The target is 2-amino-4-hydroxy-6-hydroxymethyldihydropteridine pyrophosphokinase from Nitrospinota.

Target sequence: MSGHSVYIGIGSNVGNKIDNCIKGIDEIGKIKGSKIIFVSSFYKTEPISNINQDWFINCVVKIETDLTPYFLLSDLQDIEKRLGRKRHIKNGPRTIDLDILLYDNLIVNEDRLKIPHPEIHKRRFVLEPLAEIDENLIHPIIKKSISLLLNKVGKEQKVEPLWNWIKPDILLLKVQ

Starting nanobody, numbered sequentially along the chain: EVQLVESGGGLVQAGGSLRLSCVASGITSDLLAVAWYRQPPGNERDWVATILLTLTKYADSVKGRFTVSRDNAKNTLYLQMNSLEPEDTATYYCWDFSYDIWGQGTLVTVSS

The predicted pose of the binder on its target:
Amino acid sequence: MSGHSVYIGIGSNVGNKIDNCIKGIDEIGKIKGSKIIFVSSFYKTEPISNINQDWFINCVVKIETDLTPYFLLSDLQDIEKRLGRKRHIKNGPRTIDLDILLYDNLIVNEDRLKIPHPEIHKRRFVLEPLAEIDENLIHPIIKKSISLLLNKVGKEQKVEPLWNWIKPDILLLKVQ
Amino acid sequence: EVQLVESGGGLVQAGGSLRLSCVASGITSDLLAVAWYRQPPGNERDWVATILLTLTKYADSVKGRFTVSRDNAKNTLYLQMNSLEPEDTATYYCWDFSYDIWGQGTLVTVSS
């Protein structure tokens, strides 16, 4: 009895960023009909050419869910709202961002929901953790594996793992 | 602020068991991401086990012998250590991933 396989991108750049991401994962795991299957390492992502922004913590989770894409989106938005209590500036920093990256092999191209997320192939901070979970996963539109997409993306933005949750016996000293 | 305190260490004969506790204080939410590490005498700290939410992982050297669990009502992480061997002798530390905070450690000595 399998649900849908969904990959969710998670990011935070304010407050205790690691704690924010973990709380986001916890809330995702509480979504009815859903369970966490894998959690990637957490990555430190430096902002590009903007000294006014703090660095990000990013990770990706794989879940199984019975929810349809729009019901899942609604629940993720509710989580962002509950965790992001100080949204005083439009388009400003948010406590947590939760993005549907992939939902099975589904393609959705609607104003409120795009699956696959349109920026996956351009973003190292998405591709690194996604490849950690399943490098052989095929992008349903581009028809290339995550590992191939990761090889093509540039390295201008620094994306460094903090702690390797998948292989925690490897401490990444230069990120602490 | 946030503090972690380990307890339950001691002297035990090979083949024996111990249960370590890690109690967190200053946390207003559940313990979500905590790990056990150990430092054998004269050596570096080695990872032992991690619990992230409901997910658990173990080092190969302790699989099947050690079990990590959590009681969120008590803000306590447990490490149940069975079938102890002399090479399990170490100071055991708990570590909170979110706050990068270590406990003070509790010494486990396994005699032959």

Every structure and binding outcome here is predicted rather than measured.

## Proline in CDR2

Does L52→P strengthen the nanobody's binding? No, predicted binding gets far weaker than in the starting design, our reference. Binder L52 rests against target I22, V39 and W165. Proline shortens that hydrophobic reach and constrains the backbone, which may explain why the mutant has no reliable placement.

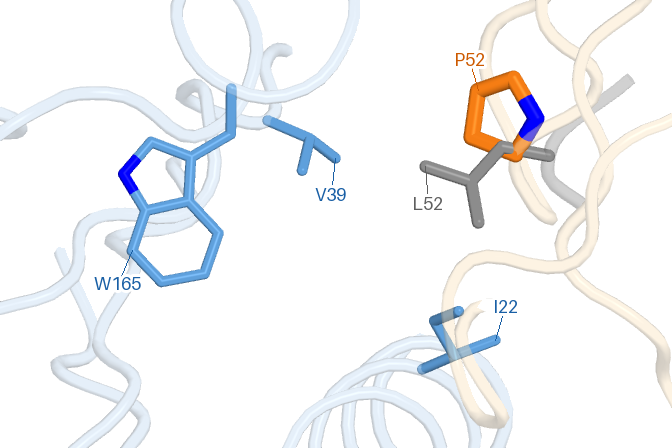
L52→P, with the old side chain gray, the new one orange, and target I22, V39 and W165 blue. Throughout, dashed lines are the polar contacts of just the one model drawn; the text counts only contacts that most of the models share.

## Arginine and leucine

If only improved binders make the budget, does K57→R + S98→L qualify? It doesn't; predicted binding drops sharply, leaving the pose uncertain. Binder K57 only grazes target W165, but S98 in CDR3 hydrogen-bonds to target D19. Leucine may be too bulky beside that acid, though either mutation could be responsible.

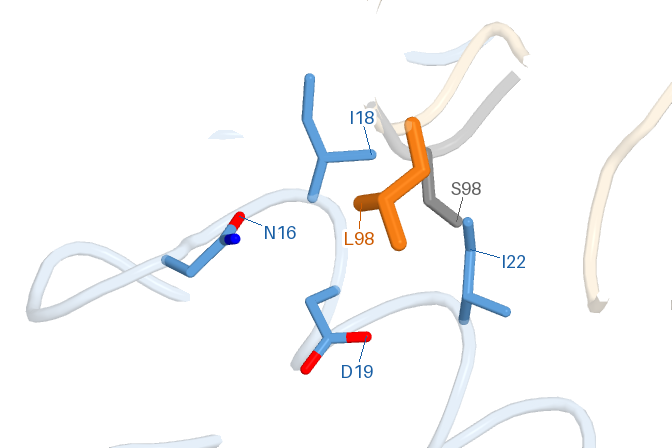
S98→L beside target N16, I18, D19 and I22.

## A pair in CDR1

Should T28→S + L32→Y bind worse than the reference? Yes, it is predicted to bind far worse. Binder T28 has no lasting contact, while L32 leans on target I22. Tyrosine might crowd that spot, but there is no dependable mutant complex to check.

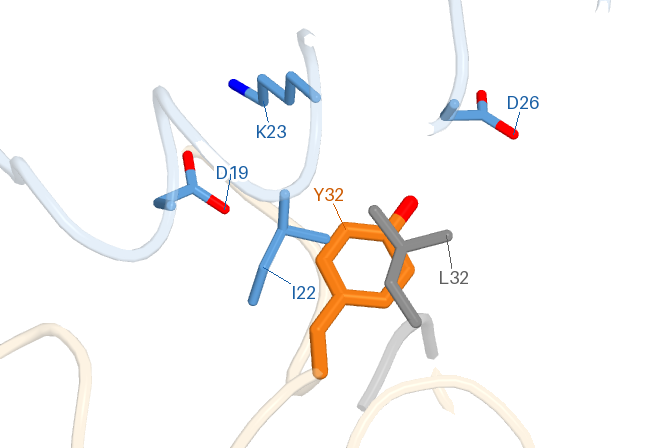
L32→Y near target D19, I22, K23 and D26.

## Tryptophan at 97

Does F97→W make the binder less effective? Yes, much less effective in the prediction, with no convincing pose. In CDR3, F97 nestles among target I18, I22, F42 and W163. Tryptophan is also aromatic, so its greater size or different shape is the likely problem.

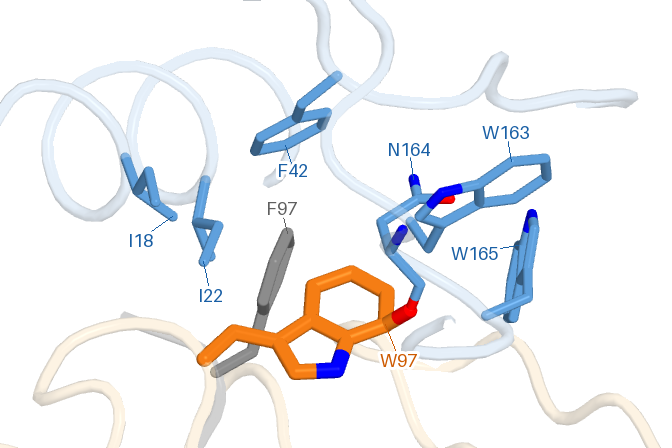
F97→W among target I18, I22, F42 and W163.

## A mutation in each loop

Does L32→D + T50→I + S98→F tighten binding? No, modelled binding is far weaker, and the mutant cannot be placed reliably. Aspartate would put charge against the target's hydrophobic I22, isoleucine removes a hydroxyl beside its W165, and phenylalanine sacrifices the hydrogen bond to its D19. Any could contribute.

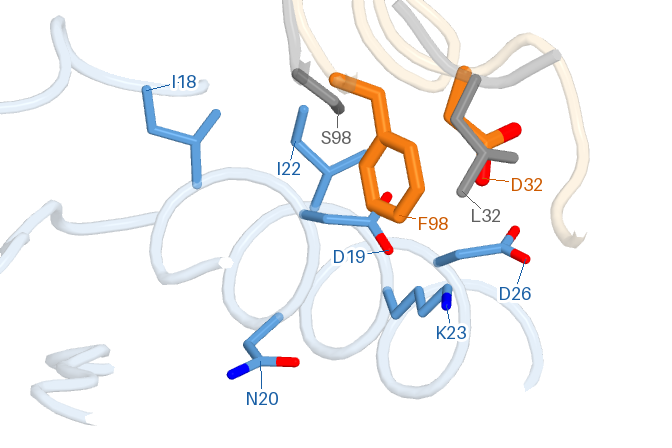
S98→F and L32→D laid onto the reference pose, near target D19, I22 and K23.

## Methionine at 55

Does L55→M earn a place as an improvement? It doesn't; predicted binding is flat. In CDR2, L55 brushes target V39 and W165. Methionine settles against target I36 and V39, and the pose shifts so that binder F97 reaches W165. Either hydrophobic side chain seems acceptable.

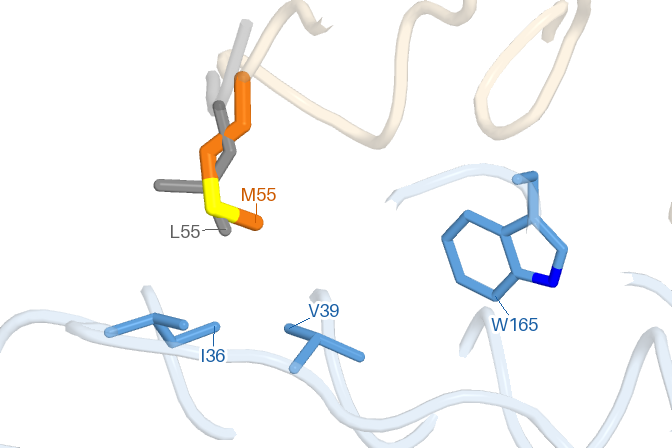
L55→M beside target I36, V39 and W165.

## Moving an aromatic ring

Should we expect A33→W + F97→N + D100→T to trail the reference? Yes, predicted binding is worse. Binder A33 touches target I22; in a shifted pose, W33 also reaches I18, F42, W165 and P168, and hydrogen-bonds to W165's backbone. However, binder N97 only skims target I18 and I22, and position 100 still has no steady contact. The new ring may not compensate for the one removed.

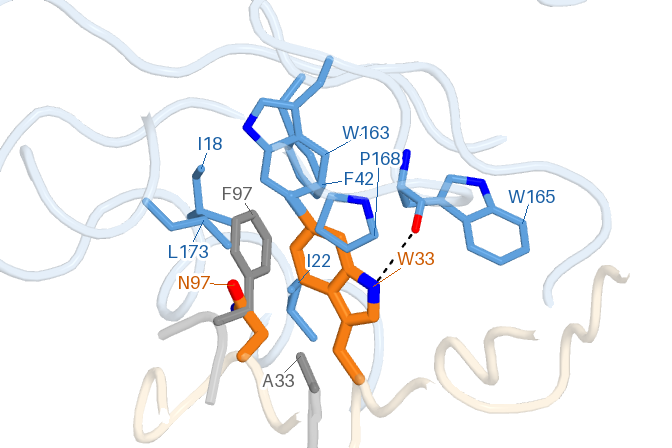
A33→W and F97→N with target I18, I22, F42, W163 and W165.

## Neighbors in CDR3

Does F97→Q + S98→I weaken the binder? Yes, predicted binding falls steeply, and no trustworthy pose emerges. The chemistry looks mismatched: polar glutamine would face the target's hydrophobic I18 and F42, and greasy isoleucine its charged D19.

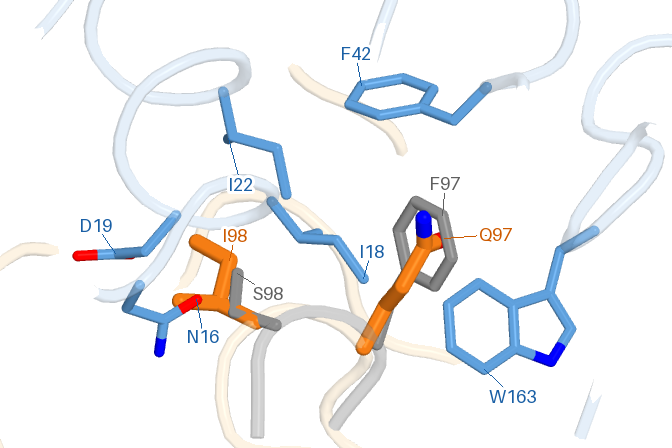
F97→Q and S98→I laid onto the reference pose, near target I18, D19, F42 and W163.

## Valine and tyrosine

Does S29→V + L32→Y strengthen binding? No, computed binding is weaker and the pose uncertain. Binder S29 only brushes target K23, whereas L32 lies against I22. Both mutants carrying Y32 lose ground, which casts suspicion on tyrosine without isolating it.

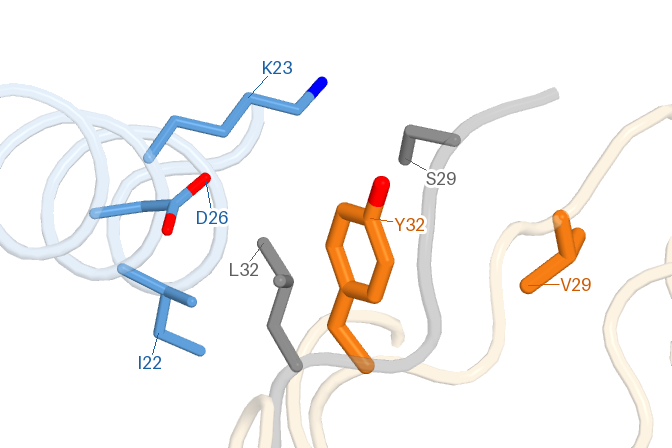
L32→Y and S29→V near target I22, K23 and D26.

## Aromatics at 55 and 97

With funds only for stronger binders, does L55→F + F97→W qualify? It doesn't; expected binding plunges, with no credible pose. F97→W alone already does similar damage, presumably by crowding the patch around target F42. The effect of phenylalanine beside target V39 stays unclear.

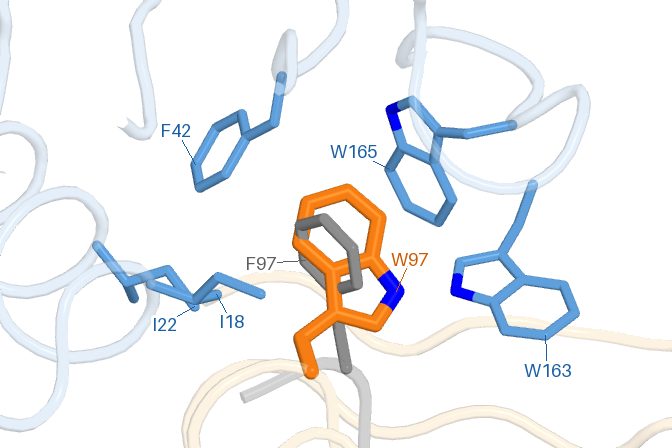
F97→W beside target I18, I22, F42, W163 and W165.

## Smaller side chains in CDR3

Should W95→Y + F97→I bind worse than the reference? No, it is predicted to bind about the same. Binder I97 keeps only a glancing contact with target I18, and S98 loses its hydrogen bond to target D19. Meanwhile, position 95 trades a faint touch on target W163 for packing against I170, possibly offsetting those losses. The reference stays.

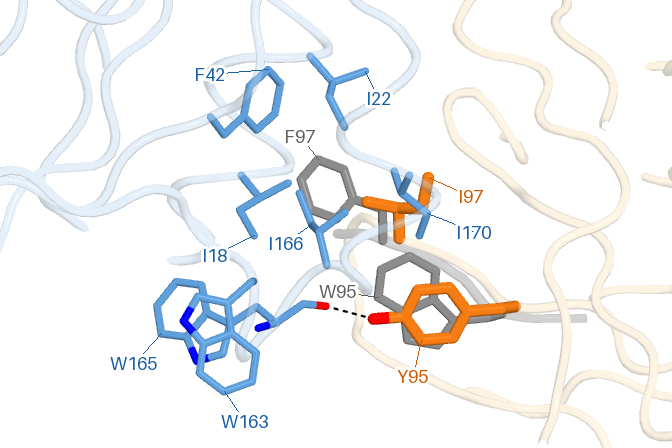
F97→I and W95→Y with target I18, F42, W163 and I170.

## Serine and alanine

Does K57→S + S98→A leave the binder less effective? No, it is predicted to be more effective, and becomes the reference. Binder S57 gives up a faint contact with target W165. A98 loses serine's hydrogen bond but stays against target D19, while its backbone bonds to target N16. As the pose shifts, binder D30 forms a salt bridge with target K23, and binder Y99 meets D19. Smaller side chains may allow better seating, though neither mutation is tested alone.

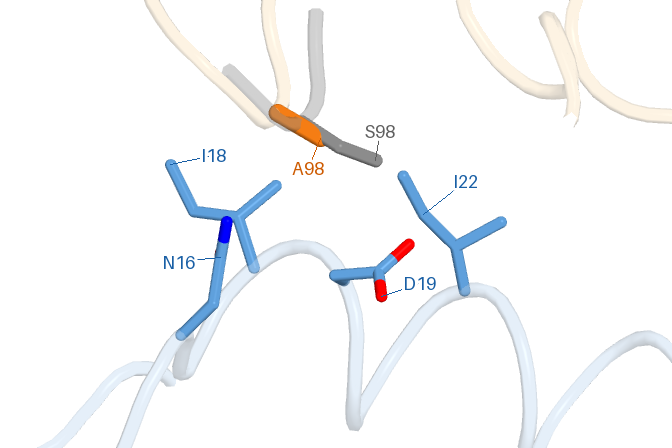
S98→A beside target N16, I18, D19 and I22.

## Phenylalanine at 29

Does S29→F strengthen binding? Yes, predicted binding improves, and F29 joins the reference. Neither side chain steadily touches the target, so direct contacts don't explain the gain. Elsewhere, framework W47 now meets target I166 and K167, and binder T50 hydrogen-bonds to the backbone of target W165, while the D30 salt bridge disappears.

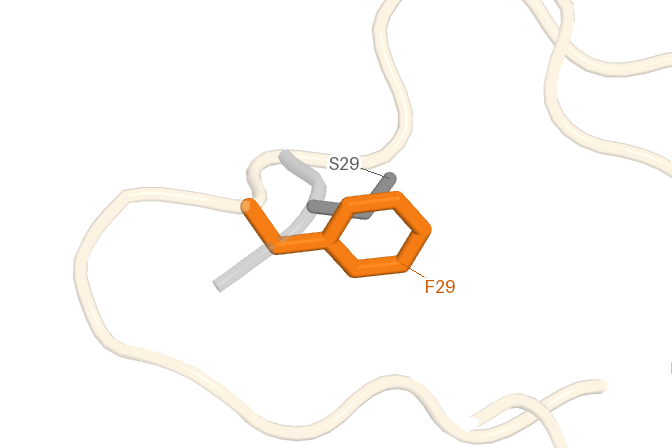
S29→F, with no target residue close enough to draw.

## Across CDR1 and CDR2

Does D30→S + V34→A + T50→N qualify as an upgrade? It does; modelled binding goes up, and all three carry forward. Binder position 30 remains without steady contact, and A34 newly grazes target W163. N50 keeps threonine's contacts with target W163 and W165 and adds a hydrogen bond to N164's backbone. An amide suits exposed backbone, though it cannot take sole credit. Binder L52, L53 and A98 also gain hydrophobic contacts.

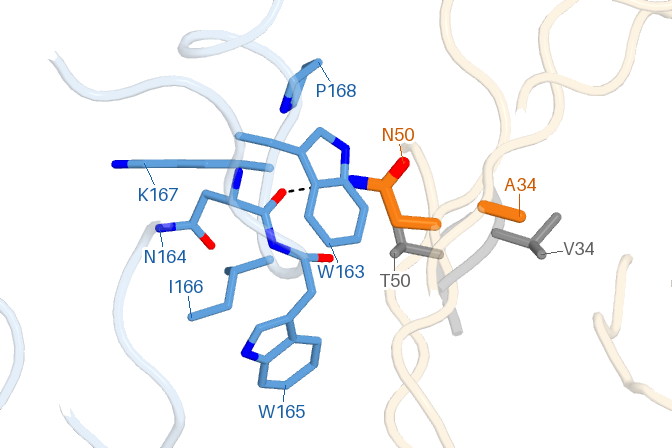
T50→N and V34→A near target W163, N164 and W165.

## Branched side chains at 34 and 95

Should A34→I + W95→V fall behind the reference? Yes, far behind in predicted binding. Binder W95 now lies against target W163, with A34 just touching it. Neither replacement keeps that contact, the pose shifts, and binder N50 loses its bond to target N164. Losing the broad ring is a plausible cause, though isoleucine may contribute.

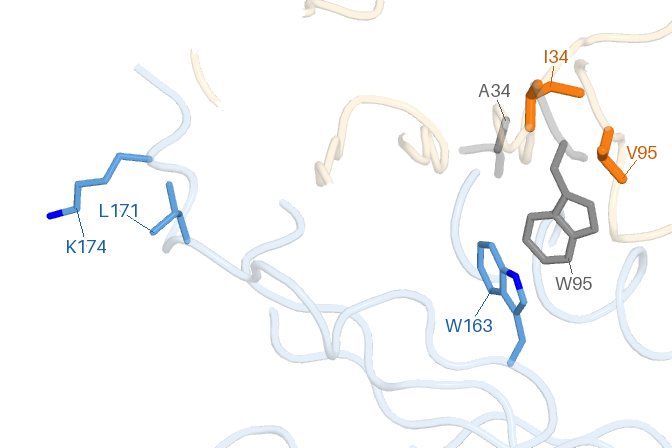
W95→V and A34→I with target W163, L171 and K174.

## Tyrosine at 97

Does F97→Y make the binder less effective? Yes, far less effective by prediction. Tyrosine keeps target I18 and F42 but exchanges L162 and W163 for I166. The pose shifts, and binder A33 and N50 also lose target W163. The added hydroxyl probably fits poorly in this hydrophobic patch.

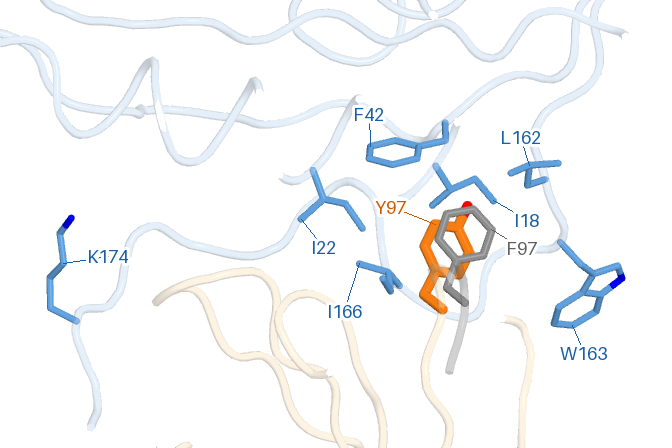
F97→Y among target I18, F42, L162, W163 and I166.

## What this target wants

The best design carries S29→F + D30→S + V34→A + T50→N + K57→S + S98→A. It has a confidently modelled interface and is predicted to bind far better than the start.

Its sequence: EVQLVESGGGLVQAGGSLRLSCVASGITFSLLAAAWYRQPPGNERDWVANILLTLTSYADSVKGRFTVSRDNAKNTLYLQMNSLEPEDTATYYCWDFAYDIWGQGTLVTVSS

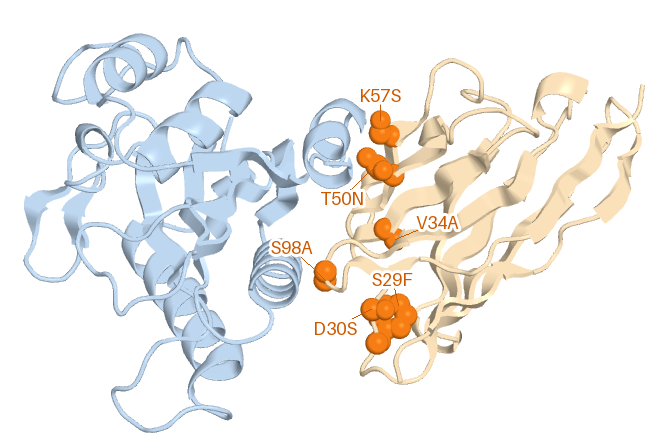
The final complex, with the target pale blue, the binder pale orange and mutated side chains as orange spheres.

The predictions favor hydrophobic cover over target I18, I22, V39, F42, W163 and W165, supplied mainly by binder L32, A33, L52, L53, W95 and F97. Leucine or methionine serves at 55, and framework W47 rests against target K167 and P168.

Around that core, they favor compact residues that make hydrogen bonds: binder N50 to the backbone of target N164 and W165, S57 to the backbone of target I166, and A98, through its own backbone, to target N16. Binder F29 also helps, apparently indirectly.

They argue most clearly against proline at 52 and tryptophan or tyrosine at 97. On evidence from combined mutations only, they also disfavor polar amides at 97, bulky hydrophobic residues at 98, tyrosine or aspartate at 32, and isoleucine at 34 paired with valine at 95.